The target is the serine/threonine-protein kinase RsbW from Pseudonocardiaceae.

Target sequence: MTVSPSEPAMAEQTFVPAPIEVRVSANAAHLSVVRAVAADLAMREDFDLDSIADLKLAVDEACSTLIGIASPGAALSCRFSPTAGRVVVDVSVLAEEPHEPKRDTFGWRVLSTLADEVTASTTPSDNGKHLVRIELSKASGTVVGA

Starting minibinder: SRLPADLREWGDYVLRAAERGGGDEDYREAARPFLEELDNLKEVKATSDDEAEIRRAMERLRDGFDAANEALKRLAQ

The two are predicted to dock like this:
Amino acid sequence: MTVSPSEPAMAEQTFVPAPIEVRVSANAAHLSVVRAVAADLAMREDFDLDSIADLKLAVDEACSTLIGIASPGAALSCRFSPTAGRVVVDVSVLAEEPHEPKRDTFGWRVLSTLADEVTASTTPSDNGKHLVRIELSKASGTVVGA
Amino acid sequence: SRLPADLREWGDYVLRAAERGGGDEDYREAARPFLEELDNLKEVKATSDDEAEIRRAMERLRDGFDAANEALKRLAQ
Repeated sequence: MTVSPSEPAMAEQTFVPAPIEVRVSANAAHLSVVRAVAADLAMREDFDLDSIADLKLAVDEACSTLIGIASPGAALSCRFSPTAGRVVVDVSVLAEEPHEPKRDTFGWRVLSTLADEVTASTTPSDNGKHLVRIELSKASGTVVGA
Repeated sequence: SRLPADLREWGDYVLRAAERGGGDEDYREAARPFLEELDNLKEVKATSDDEAEIRRAMERLRDGFDAANEALKRLAQ
């Protein structure tokens, strides 16, 4: 085995599995499709049933939050990055205002409890709109929360 | 899942905050909608694996959360 002092795992930076992207109109009627994709990917990563349910609820809350601020006619973009026992979900919409999701809401409390990590950001986009994004991740949960 | 425990801690906080605003009856009225919906969510999760039923329970819990927040704001004024 050889270890290069200047190379902290070259694969980390040059290999990124292609994400799976689902785009739907920003409408709650389509969230069942998004949840189905999340469930399938979590199953492939060997999540237990409780963790699959938690991920689906977290995705539902994140998407619902963004749908509430989406510009008329906007799409909801959901990118899933499954990696060895973990799923990262990046959801986004274009919004008229640069308001990030509020952190003192029921929805944010649900996200923060069910996911291992949750962040939100807003960046300017073309045409005076703003790209509002929520990223969450969850590892295969099986063990011991107690 | 840690969600039921987390929501109970929030409900307990709401009850204590409401108590500062006037008394046992007033704080119970402020917190009641949320605590009732929390009991409903626990029952639904214990008896159902139907996604739609769980989601509807979560929506009611959100409504109770919002009602409790608004009630607490009124008591603080």

However plausible they seem, the structures and binding effects described here are computed predictions, not measurements.

## Trial 1: Met58

The binder's Met58 rests against target Phe106 and Val110. With the substitution methionine 58 to tyrosine, does the design bind the target better or worse than it does at the start?

Predicted binding is worse, so the starting design remains the current lead. The variant cannot be placed reliably on the target, leaving the cause unclear.

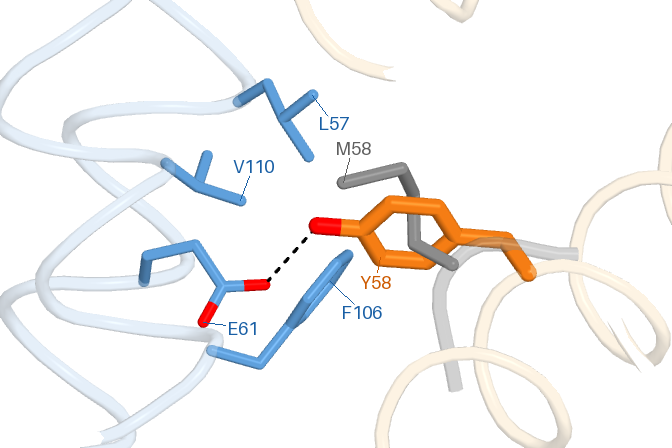
Methionine 58 to tyrosine, with the old side chain gray, the new one orange, and target Leu57, Glu61, Phe106 and Val110 blue. Dashes in these pictures mark polar contacts in a single prediction; the description keeps to bonds found in a majority of the models.

## Trial 2: Arg62

The binder's Arg62 forms a salt bridge with target Glu61 and leans on target Phe106. Is it true that arginine 62 to tyrosine would impair recognition?

True, and severely, according to the prediction. No dependable complex emerges, plausibly because a neutral ring cannot replace the charge pair.

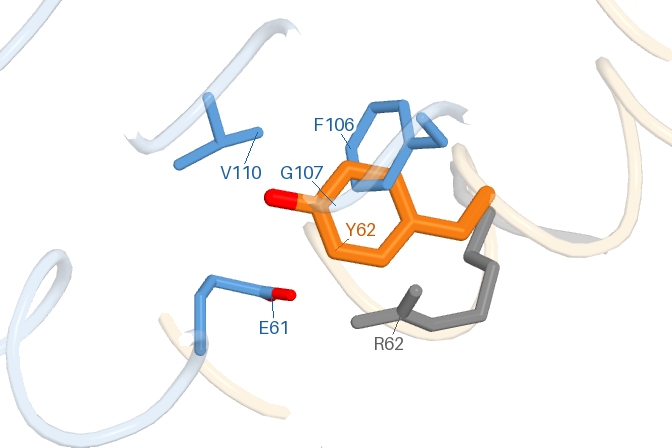
Arginine 62 to tyrosine, overlaid on the earlier pose beside target Glu61, Phe106 and Val110.

## Trial 3: Trp10

The binder's Trp10 lies against target Arg109. Does tryptophan 10 to phenylalanine weaken or strengthen the grip?

It weakens the predicted grip, and the binder's placement becomes uncertain. Tryptophan's larger, more electron-rich ring system probably makes a better partner for the positive arginine.

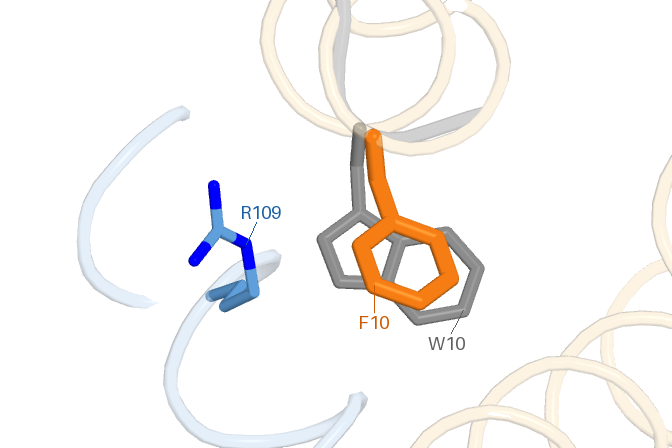
Tryptophan 10 to phenylalanine, beside target Arg109.

## Trial 4: Leu7

The binder's Leu7 also touches target Arg109. Is binding better or worse after changing leucine 7 to tyrosine?

It is predicted to be far worse, with no clear binding arrangement. The longer, rigid side chain may not fit where the first helix meets the target.

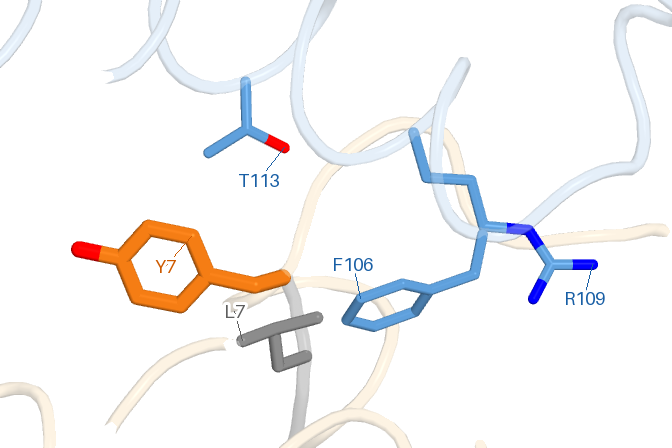
Leucine 7 to tyrosine, near target Phe106, Arg109 and Thr113.

## Trial 5: Arg55 and Leu61

The binder's Arg55 touches the like-charged target Arg35, while its Leu61 meets target Phe106. Would arginine 55 to glycine with leucine 61 to serine impair recognition?

Yes, computed recognition falls sharply, and no trustworthy complex results. Glycine may loosen the helix and serine may forfeit hydrophobic packing, but their effects cannot be separated.

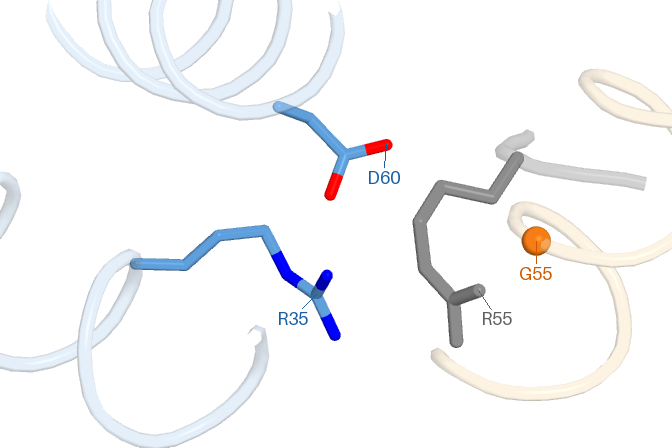
Arginine 55 to glycine, overlaid on the earlier pose near target Arg35 and Asp60.

## Trial 6: Tyr27

Tyr27, in the binder's second helix, makes no lasting contact with the target. Does tyrosine 27 to leucine loosen or tighten the grip?

It greatly tightens the predicted grip, and this variant becomes the current lead. Leu27 makes no lasting contact either, but hydrogen bonds appear from binder Ser1 to target Asp54 and from binder Asn69 to the backbone of target Asp104. The benefit seems indirect, perhaps through better packing of the binder's helices.

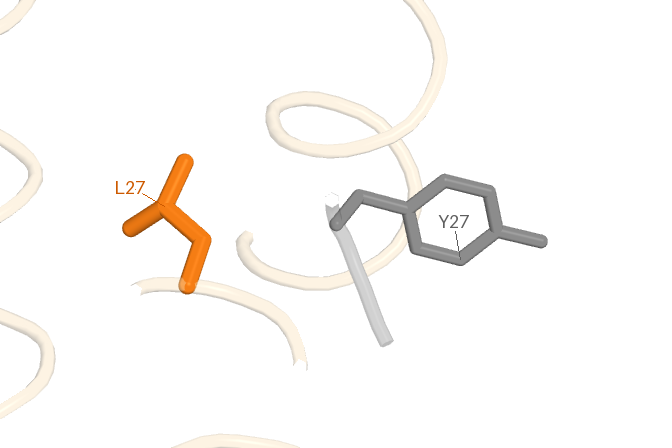
Tyrosine 27 to leucine, with the old binder overlaid on the new pose and no target residue close enough to draw.

## Trial 7: Leu3 and Trp10

The binder's Leu3 nestles among target Val110, Thr113 and Leu114, and its Trp10 meets target Arg109. Does leucine 3 to valine with tryptophan 10 to glutamate give better or worse binding?

Modelled binding is far worse, without a reliable placement. Both substitutions shrink the hydrophobic surface, and any attraction between glutamate and Arg109 apparently fails to compensate.

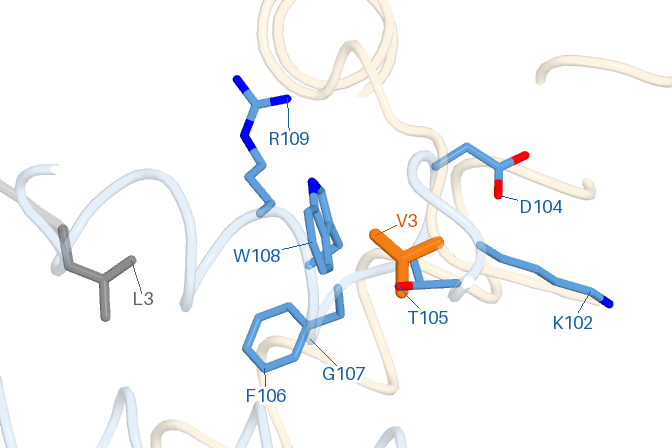
Leucine 3 to valine, overlaid on the earlier pose with target residues including Asp104, Phe106 and Arg109.

## Trial 8: Leu61

The binder's Leu61 sits against target Phe106. Is it true that leucine 61 to tyrosine would harm recognition?

True, the predicted harm is large, and the bound arrangement is unresolved. A bulky ring with a polar tip may crowd the packing around Phe106.

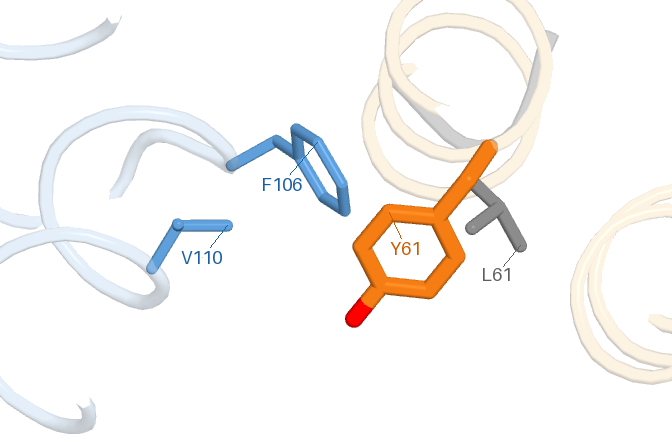
Leucine 61 to tyrosine, overlaid on the earlier pose beside target Phe106 and Val110.

## Trial 9: Arg2 and Phe34

The binder's Arg2 hydrogen-bonds to the backbone of target Thr113, while its Phe34 has no persistent target contact. Does arginine 2 to histidine with phenylalanine 34 to isoleucine weaken or strengthen the grip?

It greatly weakens the computed grip, leaving no convincing complex. A lost hydrogen bond, disturbed packing within the binder, or both could be responsible.

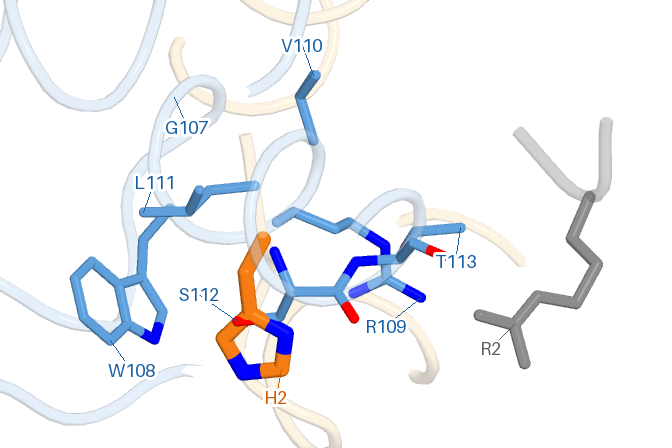
Arginine 2 to histidine, overlaid on the earlier pose with target Gly107 through Thr113.

## Trial 10: Asp6 and Met58

The binder's Asp6 forms a salt bridge with target Arg109 and touches target Thr113, while its Met58 contacts target Phe106 and Val110. Is binding better or worse with aspartate 6 to arginine and methionine 58 to tyrosine?

Predicted binding is better, and both substitutions join the current lead. Arg6 keeps the Thr113 contact without the salt bridge. Tyr58 lies against target Leu57, Glu61 and Phe106 and hydrogen-bonds to that glutamate. Elsewhere, binder Glu51 loses its salt bridge to target Lys56, and binder Arg55 stops packing against target Arg35.

Tyrosine's contacts may outweigh these losses, though this trial cannot divide the credit. Since it fares worse in trial 1, its value probably depends on Leu27, Arg6 or both.

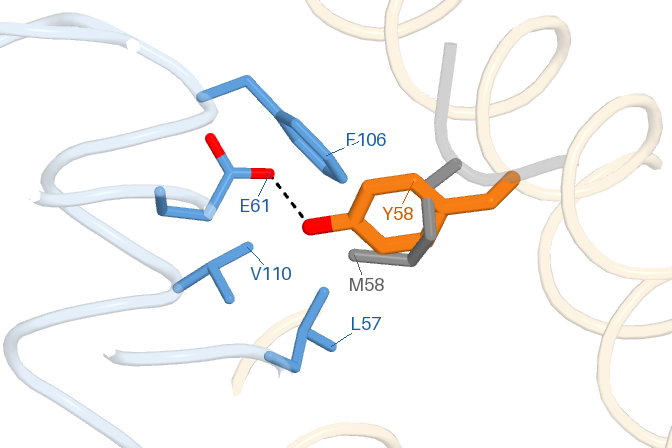
Methionine 58 to tyrosine, among target Leu57, Glu61, Phe106 and Val110.

## Trial 11: Tyr58

The binder's Tyr58 now spans target Leu57, Glu61 and Phe106. Would tyrosine 58 to glutamine impair recognition?

Yes, modelled recognition suffers badly. Gln58 holds no stable contact, and binder Glu70 comes near the like-charged target Asp104. Glutamine can form hydrogen bonds, but probably lacks the reach and hydrophobic surface needed here.

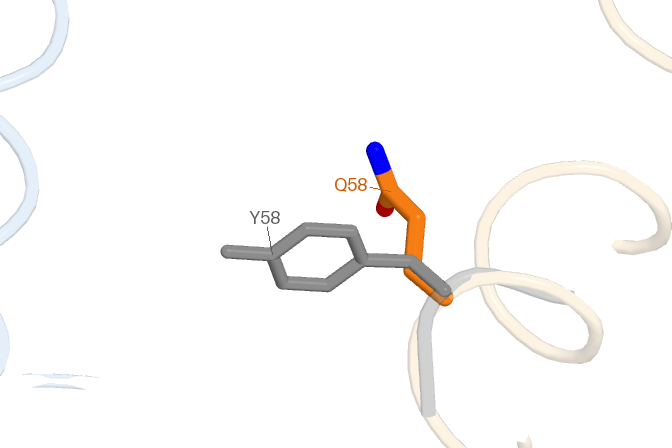
Tyrosine 58 to glutamine, with the old binder overlaid on the new pose and no target residue near enough to show.

## Trial 12: Leu41

Leu41, in the binder's second helix, has no consistent target contact. Does leucine 41 to tyrosine weaken or strengthen the grip?

It strengthens the predicted grip and is carried into the current lead. Tyr41 only grazes target Leu57. It may fill space at the rim of the interface, but so faint a contact hardly explains the gain.

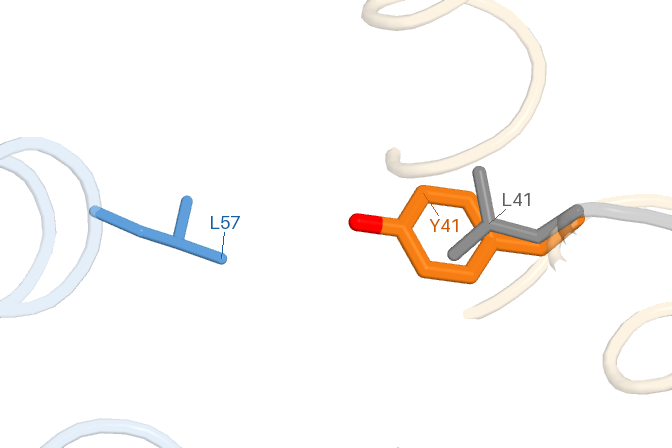
Leucine 41 to tyrosine, near target Leu57.

## Trial 13: Asp66

The binder's Asp66 just brushes target Phe106. After aspartate 66 to tyrosine, does the variant bind the target better or worse than the current lead?

Binding is expected to be worse. Tyr66 presses against Phe106 and hydrogen-bonds to its backbone, binder Arg55 pairs with target Asp60, and binder Tyr58 reaches target Val110. However, binder Arg62 loses its salt bridge to target Glu61, and binder Asn69 its bond to target Asp104. The lost interactions seem to be worth more than the new ones.

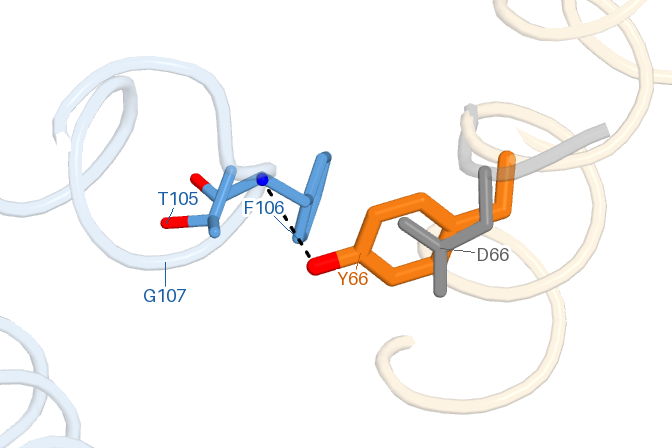
Aspartate 66 to tyrosine, beside target Thr105, Phe106 and Gly107.

## Trial 14: Arg55 and Tyr58

The binder's Arg55 sits near target Arg35, and its Tyr58 engages target Leu57, Glu61 and Phe106. Is it true that arginine 55 to valine with tyrosine 58 to glutamate would impair recognition?

True, predicted recognition drops steeply, and the binder finds no definite position. Valine should relieve a repulsion, but glutamate may introduce another with target Glu61 while giving up the ring's packing. Neither can be blamed alone.

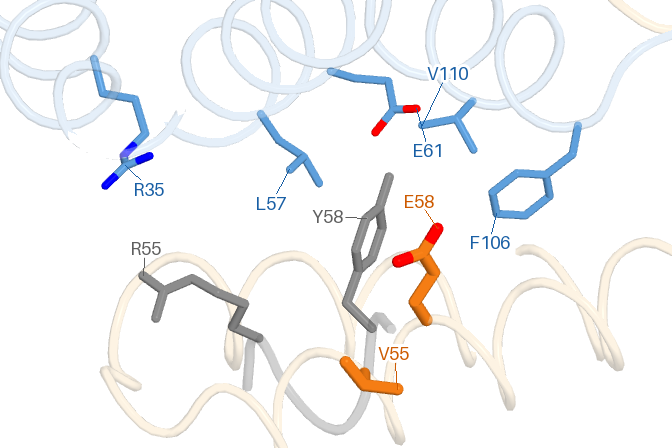
Arginine 55 to valine and tyrosine 58 to glutamate, near target Arg35, Leu57, Glu61 and Phe106.

## Trial 15: Leu7

In the current lead, Leu7 contacts target Phe106 and Arg109. Does leucine 7 to aspartate loosen or tighten the grip?

It loosens the computed grip drastically. The binder shifts to another pose, where Asp7 has no lasting target contact. Despite the nearby arginine, a short, charged side chain seems ill suited to a site that includes a phenylalanine ring.

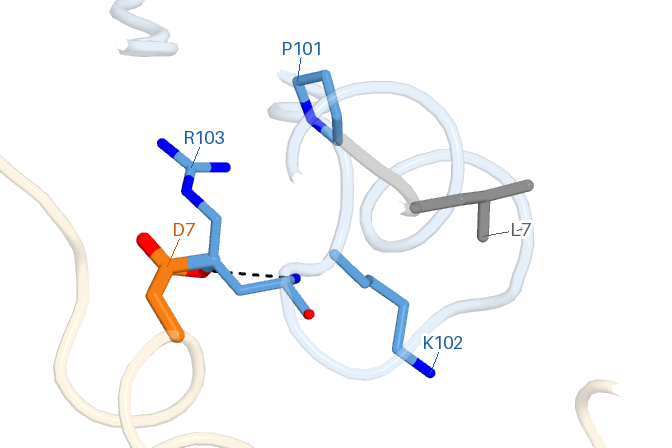
Leucine 7 to aspartate, with the old binder overlaid on the new pose near target Pro101, Lys102 and Arg103.

## Trial 16: Tyr58

The binder's Tyr58 touches target Leu57 and Phe106 and hydrogen-bonds to target Glu61. Is binding better or worse on returning tyrosine 58 to methionine?

Predicted binding is worse, so tyrosine stays. Met58 keeps the Leu57 and Phe106 contacts but loses Glu61, while binder Glu51 regains its salt bridge to target Lys56. This isolates tyrosine's advantage in this background, which probably comes from its interaction with Glu61.

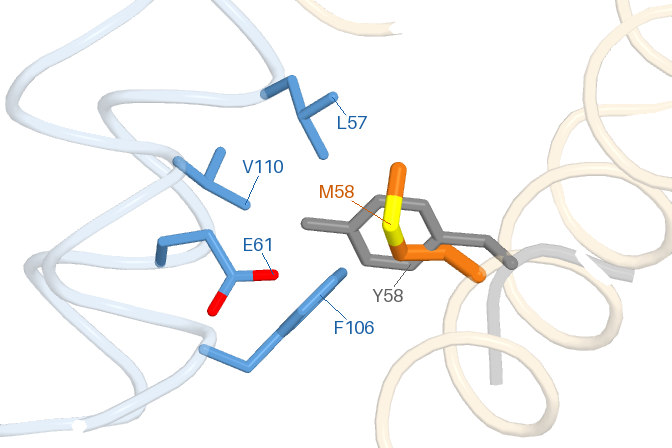
Tyrosine 58 to methionine, among target Leu57, Glu61, Phe106 and Val110.

## What the predictions favor

The best design comes from trial 12 and is predicted to bind far better than the start. It carries aspartate 6 to arginine, tyrosine 27 to leucine, leucine 41 to tyrosine and methionine 58 to tyrosine.

Final sequence: SRLPARLREWGDYVLRAAERGGGDEDLREAARPFLEELDNYKEVKATSDDEAEIRRAYERLRDGFDAANEALKRLAQ

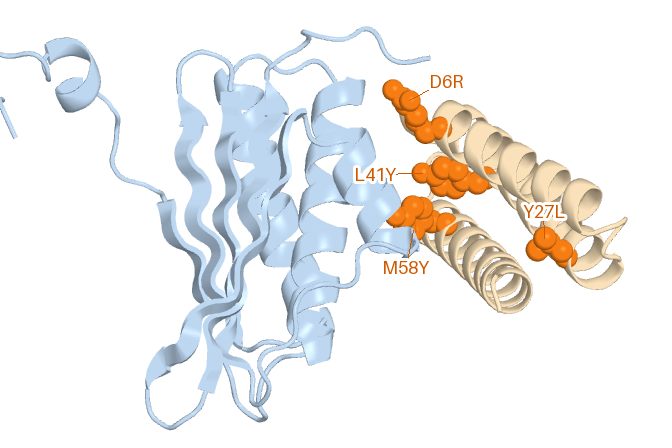
The final complex, with the target pale blue, the binder pale orange and the side chains that differ from the start as orange spheres.

The predictions favor a binder that surrounds target Phe106 with hydrophobic surface, including leucines at binder positions 7 and 61 and the untested Phe65. On the binder's first helix, tryptophan at 10 covers target Arg109, and leucine at 3 meets target Val110, Thr113 and Leu114.

Target Glu61 is best served by a salt bridge from binder Arg62 and, with Leu27 and Arg6 present, a hydrogen bond from binder Tyr58. At the edges, the binder's Ser1 bonds to target Asp54, and its Asn69 and Lys73 engage target Asp104. Leucine at 27 and tyrosine at 41 are favored despite little or no direct contact.

The predictions argue against tyrosine at binder positions 7, 61, 62 and 66, aspartate at 7, a smaller ring at 10 and glutamine at 58. They also caution against adding contacts at the cost of the polar links to target Glu61 and Asp104.